User: What surface of the target does this binder cover? The target is a BON domain-containing protein from Rhodobacterales, possibly just one domain of it, and the binder is a nanobody.

Target sequence: MTKSRWHIARDGDTLTLSRLARARFDVSASTELPDGGRLAVAQQVRQDMWRALQTLRGFAPVVTVCRQGGVLHVTAGGQVDGPVAKAHVQAAIQGVLDDPTRRARWLRHANRGRAAA

Starting nanobody: QVQLQESGGGLVQAGGSLKLSCTASGLTSDANSLGWFRQIARKKREFVASIFNNSPYPNYLDSVKGRFIISRDDAKNTLYLQMNSLKPEDTAVYYCAAREIYVSGSGPRLTDYWGQGTQVTVSS

Predicted starting complex, target first:
């Protein structure tokens, strides 16, 4: 039995990757990316967000990727236990989403073997 | 009620430029994406460009990168598309689009709005 199970749900154009079976956003930030593989984007964003927030107690990550109009809308965040400085946490998540080096890596990974046009 | 109104379309010779404008009223969400789509006759509507909030990362269709520049002026509620080095294959009806995003505990909800379109015709 693995201890690192992640839940993946697909509902139409939206893919949800979550630590807990029931995904909840107590904190969140959003960005948009060029079209690409939704799961690959979600996994890359989750990894970078989790690393950036590893000192946040009781954090259960959630990433949603919604494909519409040739663009991916990405919402990253998740559930937190107890009171948090919400604005501070959301700014940290936004910093991950806006980092140009991370964004370039996500797009390269998401576009392996795919047409992104 | 969200309303989008395009302007600036017209006829231009190949190599020329046009600047499209879209005034957006009634946006209520602090999280929104504004963009341009186009429909070439007898083809599906295709994505051209978009910009999410104040992001420094606009998105472009590959075939327009380096020629088209999207920008938004939130104080004027106006979206722009500067189209340079126009080609006959850029001939299309150009639509302004808005997406409002609301995030609740259960996740994001997205609502899309469309303008009526403005014709751009590029002659050879």
């Amino acid at each position: 039995m693995t201890k690192s199970r992640w839940h993946i749900a697909r509902d139409g154009d939206t893919l949800t990757l979550s630590r807990l079976a029931r995904a909840r956003f107590d904190v969140s930030a959003s960005t948009e990316l060029p079209d690409g593989g939704r799961l690959a984007v979600a996994q890359q964003v989750r990894q970078d967000m989790w690393r950036a927030l590893q000192t946040l107690r009781g954090f259960a990550p959630v990433v949603t990727v919604c494909r519409q109009g040739g663009v991916l809308h990405v919402t990253a965040g998740g559930q937190v236990d107890g009171p948090v400085a919400k604005a501070h946490v959301q700014a940290a998540i936004q910093g991950v989403l806006d980092d140009p080096t991370r964004r370039a890596r996500w797009l390269r990974h998401a576009n392996r073997g795919r047409a992104a046009a | 009620q969200v309303q989008l109104q395009e302007s600036g379309g017209g006829l231009v010779q190949a190599g020329g430029s046009l600047k499209l404008s879209c005034t957006a009223s009634g946006l209520t969400s602090d999280a929104n994406s504004l963009g341009w789509f186009r429909q070439i006759a007898r083809k599906k509507r295709e994505f051209v460009a978009s910009i999410f909030n104040n992001s420094p990362y606009p998105n472009y269709l590959d075939s327009v990168k380096g020629r088209f520049i999207i920008s938004r002026d939130d104080a004027k509620n106006t979206l722009y598309l500067q189209m340079n080095s126009l080609k006959p294959e850029d001939t299309a009806v150009y639509y302004c689009a808005a997406r409002e995003i609301y995030v609740s505990g259960s996740g994001p909800r997205l609502t899309d709005y469309w303008g009526q379109g403005t014709q751009v015709t590029v002659s050879s």

Advisor: It covers a face of strands carrying the target's S30, E32, C66, Q68, V71, H73 and T75, along with loops around F25 and G69 and a helical patch at D98 and R103. Numbering is sequential along each chain, not by an antibody scheme. All structures and binding effects here are computed, not measured. Each variant is compared with the parent sequence, the best design so far.

User: The binder's R99, in CDR3, hydrogen-bonds to and rests against target Q68. Would you expect R99Y to destabilise the complex?

Advisor: Yes, the complex is predicted to be greatly destabilised, and no reliable pose emerges. A rigid, neutral ring probably cannot replace arginine's flexible reach and charged tip.

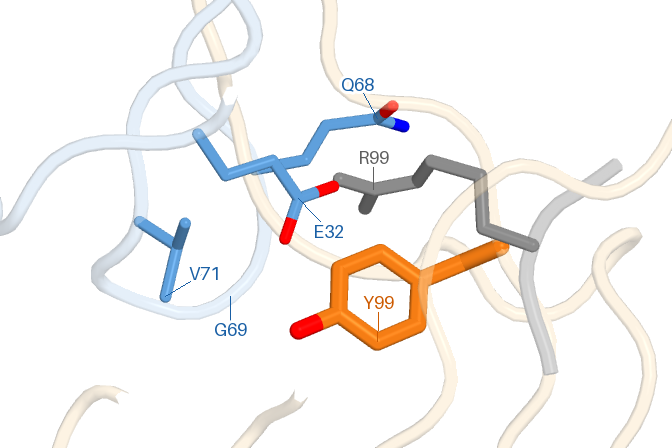
R99Y overlaid on the parent's pose near target E32, Q68, G69 and V71, with the old side chain gray, the new one orange and target residues blue. Each close-up shows one of several predicted models, with close polar atoms joined by dashes; some don't hold up in repeat predictions, and the text doesn't count them.

User: Binder S50, in CDR2, only grazes target E32 and V71. Is S50L+R99K likely to make the binder stickier?

Advisor: No, it is likely far less sticky, again without a dependable pose. Lysine keeps the charge but lacks arginine's broad hydrogen-bonding group, while leucine may crowd the interface. Either could be responsible.

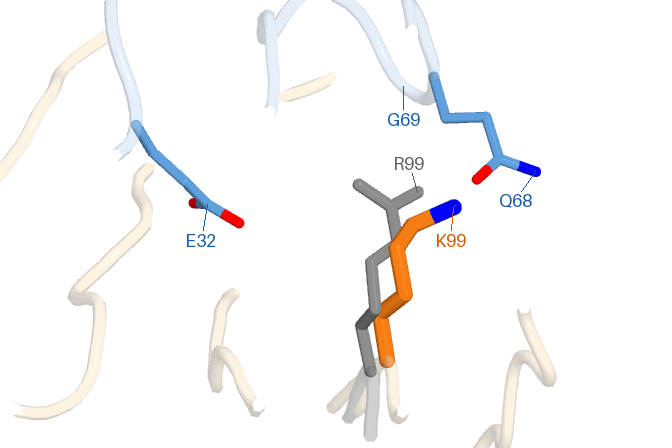
R99K overlaid on the parent's pose near target E32, Q68 and G69.

User: Binder S33, in CDR1, hydrogen-bonds to target E32, and G105, in CDR3, pairs backbone to backbone with target F25. Say what S33T+G105S does to the interaction.

Advisor: It is predicted to tighten the interaction, so both substitutions enter the parent sequence. T33 keeps the hydrogen bond and also packs against E32, while S105 keeps the backbone pairing and touches target R24. Binder P108 replaces V103 against target T75. The extra packing may explain the gain, but neither substitution can take the credit alone.

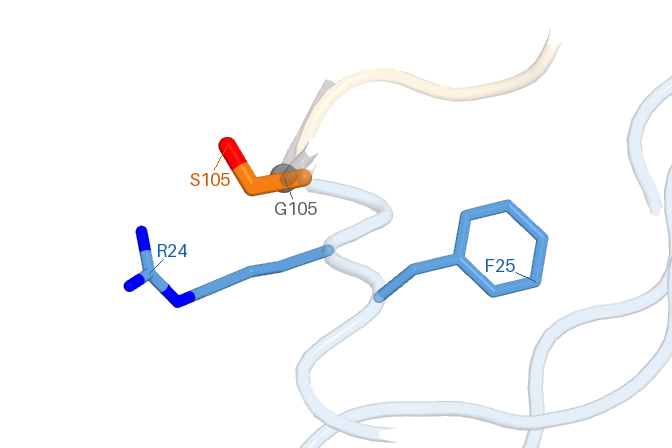
G105S beside target R24 and F25.

User: Binder S105 now touches target R24 and pairs with F25. Can you tell me whether S105Y damages the interface?

Advisor: No, binding likely holds about level, and the parent keeps serine. Tyrosine preserves both contacts and reaches target D26, and binder R99 gains a hydrogen bond to Q68. The backbone pairing may matter more here than the side chain.

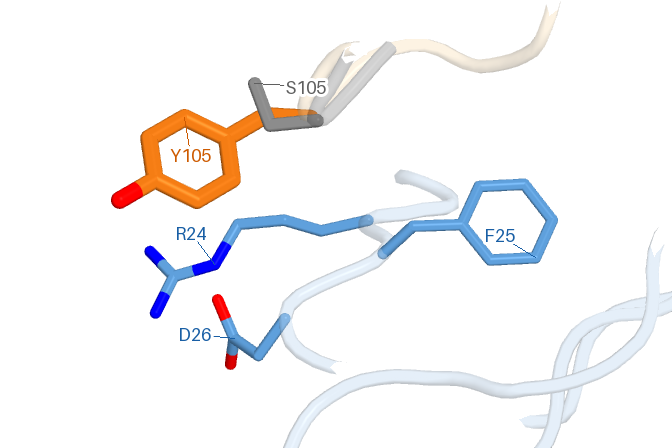
S105Y with target R24, F25 and D26.

User: Binder Y57, in CDR2, hydrogen-bonds to the backbone of target D98 and lies against D98 and R103. Would you expect Y57D+S105R to destabilise the complex?

Advisor: Yes, it is likely destabilised. D57 makes no lasting contact. R105 keeps the F25 pairing and forms a salt bridge with target D26, but sits near the like-charged R24. Losing the tyrosine's grip is a plausible cause, although charge repulsion could contribute too.

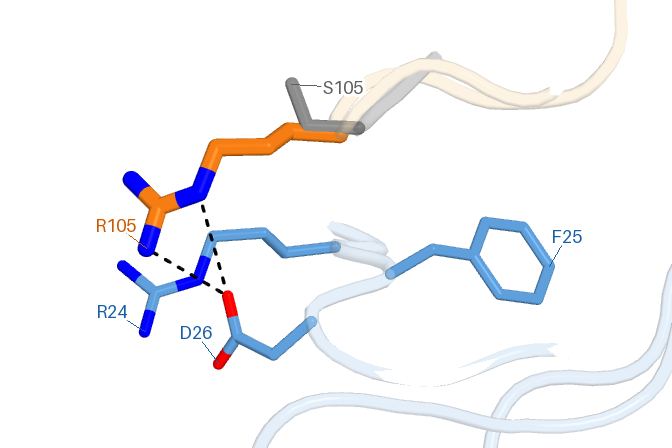
S105R with target R24, F25 and D26.

User: Binder S106, in CDR3, just brushes target F25. Is S106N likely to make the binder stickier?

Advisor: No, predicted stickiness is essentially unchanged, so serine stays. Asparagine finds no steady partner, which suggests this position contributes little.

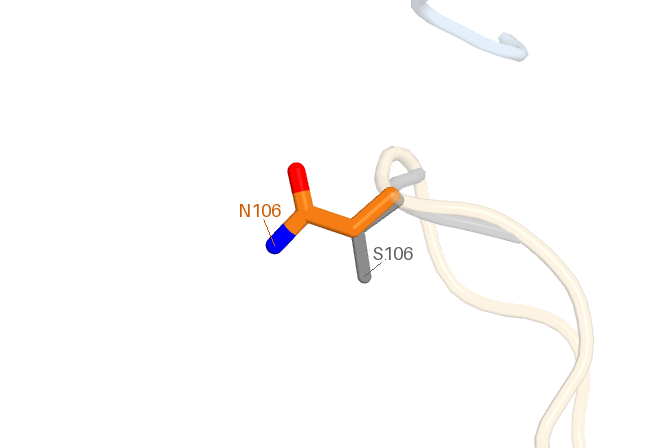
S106N, with no target residue close enough to be drawn.

User: In the current parent, binder R99 forms a salt bridge with target E32, packs against Q68 and hydrogen-bonds to its backbone. Say what R99G does to the interaction.

Advisor: It greatly loosens the modelled interaction, leaving no trustworthy pose. Glycine has no side chain to span E32 and Q68, and may also make the loop floppier.

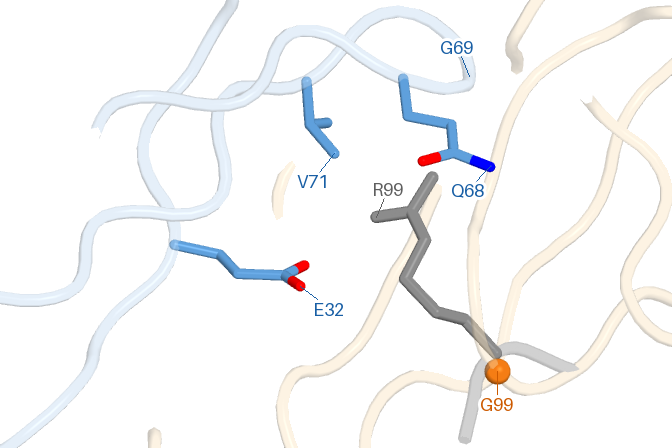
R99G overlaid on the parent's pose near target E32, Q68, G69 and V71.

User: Binder L110, in CDR3, leans on target Q68 and H73. Does L110V damage the interface?

Advisor: Yes, binding likely suffers badly, and the binder has no convincing placement. Valine is hydrophobic too, but it is shorter and branches next to the backbone, so it probably cannot fill the same space.

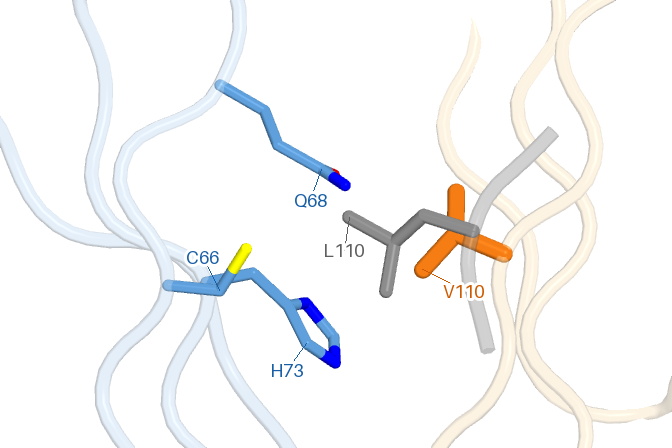
L110V near target C66, Q68 and H73.

User: Binder D112, in CDR3, hydrogen-bonds to target Q68. Would you expect D112N to destabilise the complex?

Advisor: No, the complex is likely stabilised, and N112 joins the parent sequence. Asparagine keeps the same hydrogen bond, so the contacts don't explain the gain. A neutral amide may simply be easier than a charged carboxylate to shield from water at an interface.

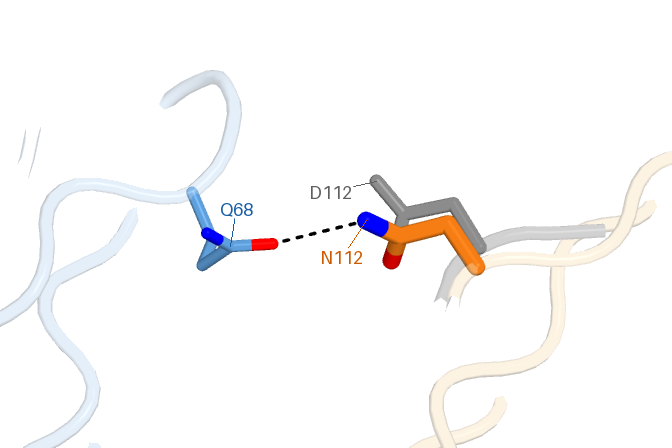
D112N beside target Q68.

User: Binder S105 still pairs with the backbone of target F25. Is S105A likely to make the binder stickier?

Advisor: No, it is likely about as sticky as before, and serine remains. Alanine makes the same backbone bond, so the hydroxyl appears dispensable.

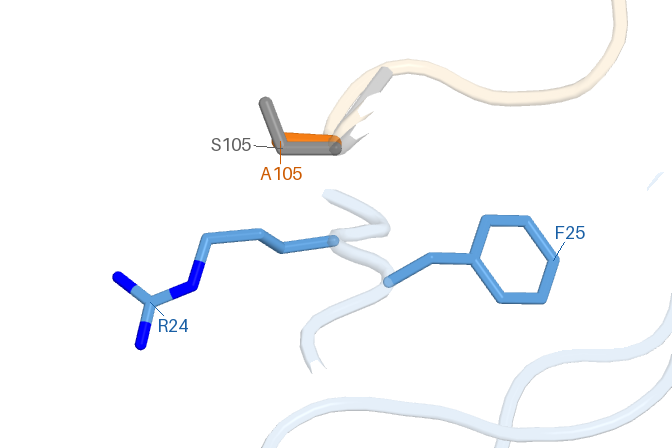
S105A beside target R24 and F25.

User: Binder T33 both hydrogen-bonds to target E32 and packs against it. Say what T33Y does to the interaction.

Advisor: It is predicted to loosen the interaction sharply. Tyrosine still touches E32 but loses the hydrogen bond, and the pose shifts. Binder Y57 lets go of target D98, and framework residue F47 leaves target G70. The ring is probably too large for a spot that suits a short hydroxyl side chain.

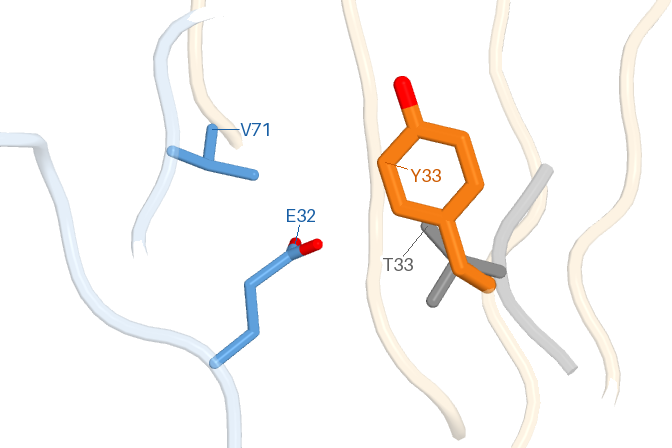
T33Y near target E32 and V71.

User: Back at binder L110, which rests on target Q68 and H73, can you tell me whether L110Q damages the interface?

Advisor: Yes, predicted binding suffers severely, with no credible pose. Glutamine has enough length, but its polar tip seems a poor substitute for leucine's nonpolar surface.

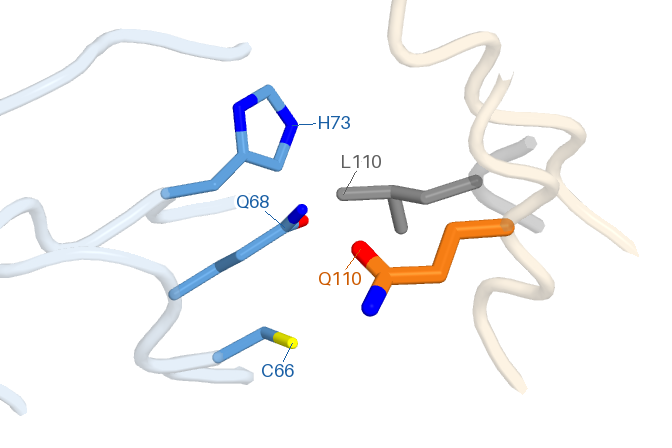
L110Q near target C66, Q68 and H73.

User: Binder V103, in CDR3, touches target T75 in this parent. Would you expect V103I to destabilise the complex?

Advisor: No, stability likely stays much the same, and valine is retained. Isoleucine only skims target S28, S30 and T75, while binder L110 picks up C66. The extra carbon apparently finds no pocket to fill.

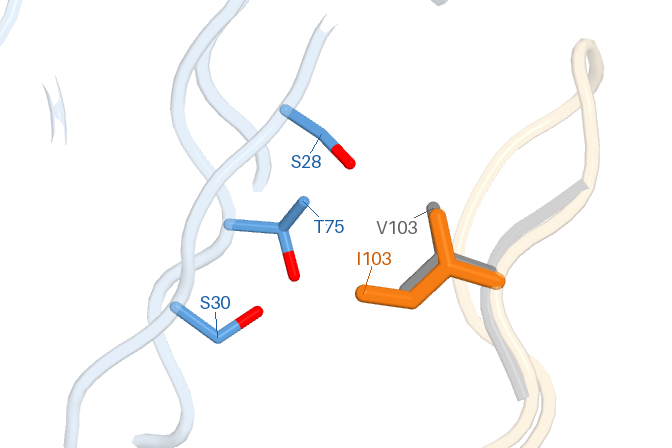
V103I near target S28, S30 and T75.

User: Binder N59, in CDR2, sits against target V71. Is N59Y likely to make the binder stickier?

Advisor: No, it is likely much less sticky. Tyrosine lies against target P34 instead of V71, and binder F47 loses its contact with G70. The larger side chain may disturb how the framework sits on that loop.

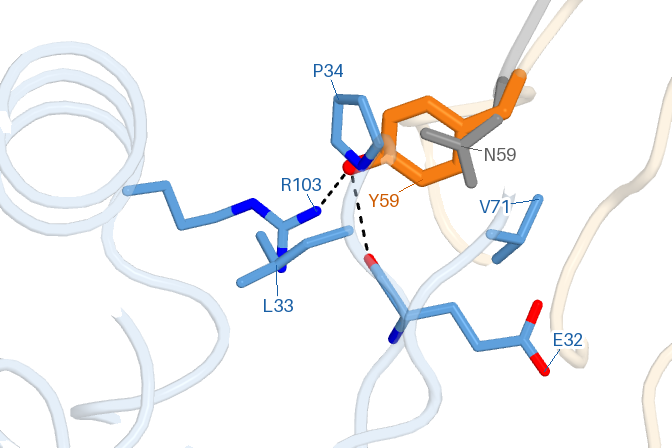
N59Y among target E32, L33, P34, V71 and R103.

User: Binder F52, in CDR2, covers target S30, T31, E32 and H73, while L110 meets Q68 and H73. Say what F52W+L110W does to the interaction.

Advisor: It loosens the predicted interaction. W52 keeps only S30 and E32, and W110 lies on C66 and Q68, so neither touches H73. Binder N112 loses its bond to Q68, though S50 gains one to E32 and V103 reaches F25. Losing the packing around H73 may be the cost, but the two substitutions cannot be separated.

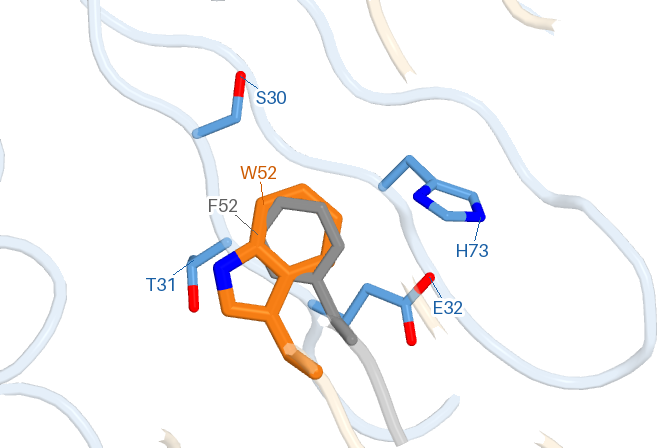
F52W with target S30, T31, E32 and H73.

User: With binder F52 spread over those same target residues, does F52H alone damage the interface?

Advisor: Yes, binding likely suffers heavily, and the pose becomes uncertain. Histidine is aromatic but smaller and more polar, suggesting that this patch needs a broad nonpolar face.

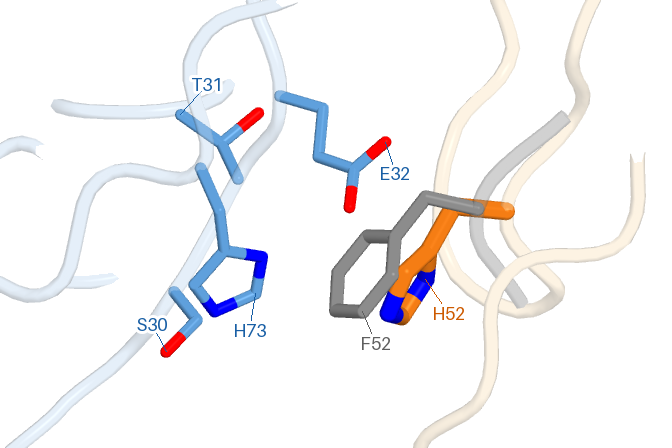
F52H overlaid on the parent's pose near target S30, T31, E32 and H73.

User: Would you expect L110F, replacing the binder leucine that lies on target Q68 and H73, to destabilise the complex?

Advisor: No, the complex is likely stabilised, and F110 is carried into the parent sequence. The ring keeps Q68 and H73 and adds C66, although binder N112 loses its hydrogen bond to Q68. Phenylalanine seems to supply both the reach that valine lacks and the nonpolar surface that glutamine lacks, with less bulk than tryptophan.

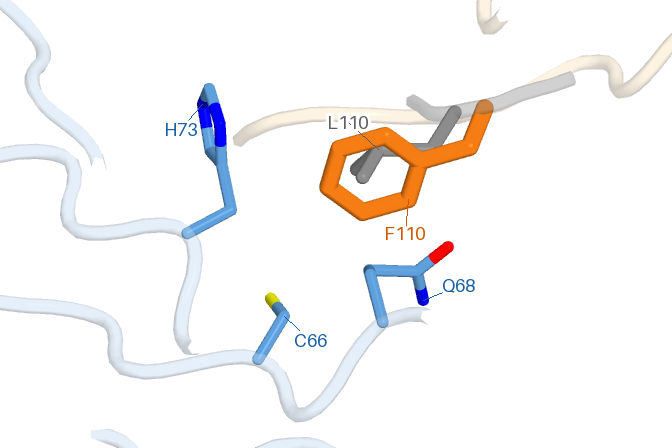
L110F with target C66, Q68 and H73.

User: Binder F52 still covers target S30, T31, E32 and H73, and R99 forms its salt bridge with E32 while resting on Q68. Is F52D+R99Y likely to make the binder stickier?

Advisor: No, it is likely far less sticky, and no pose can be trusted. R99Y alone is strongly unfavorable in the starting design, so the aspartate's share is unknown. Chemically, it removes a ring and puts negative charge near E32, which could add to the harm.

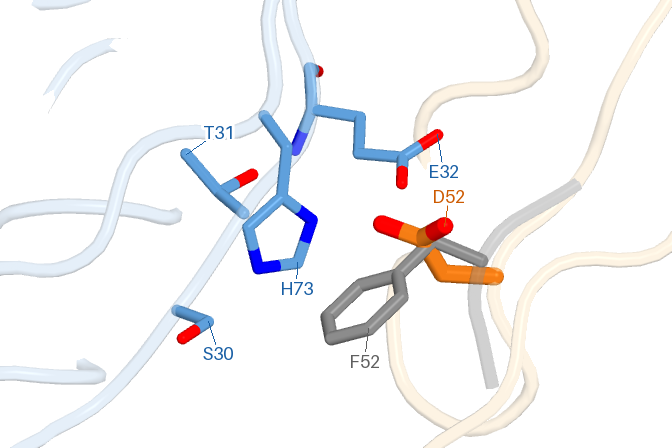
F52D overlaid on the parent's pose near target S30, T31, E32 and H73.

User: Which design comes out best overall?

Advisor: The one carrying S33T+G105S+L110F+D112N. It is predicted to bind far better than the starting nanobody, and its interface is modelled with confidence.

Final sequence: QVQLQESGGGLVQAGGSLKLSCTASGLTSDANTLGWFRQIARKKREFVASIFNNSPYPNYLDSVKGRFIISRDDAKNTLYLQMNSLKPEDTAVYYCAAREIYVSSSGPRFTNYWGQGTQVTVSS

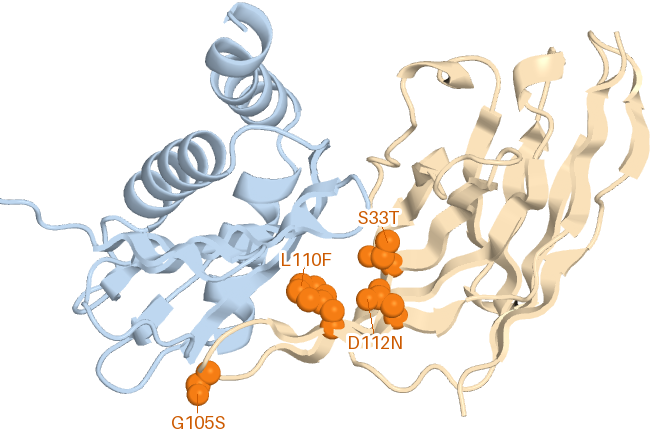
The whole final complex, with the target pale blue, the binder pale orange and the side chains that differ from the start as orange spheres.

User: What does this target want from a binder?

Advisor: The predictions favor polar partners for target E32 and nonpolar packing around H73. On the binder, that means arginine at 99 to span E32 and Q68, a short hydroxyl side chain such as threonine at 33, and phenylalanine at both 52 and 110, covering S30 to E32, C66, Q68 and H73.

Around that core, they favor asparagine over aspartate at binder position 112, and keeping N59 against target V71. Binder Y57 at the helix also looks worth keeping, though it is never changed alone. Binder F37, F47, I101 and P108 add packing but are untested. Position 105 appears to work through its backbone bond to target F25 and accepts serine, alanine or tyrosine, while 103 and 106 tolerate conservative changes.

The predictions argue against replacing R99, putting bulky rings at 33 or 59, making 52 or 110 smaller or more polar, and enlarging both of those to tryptophan together.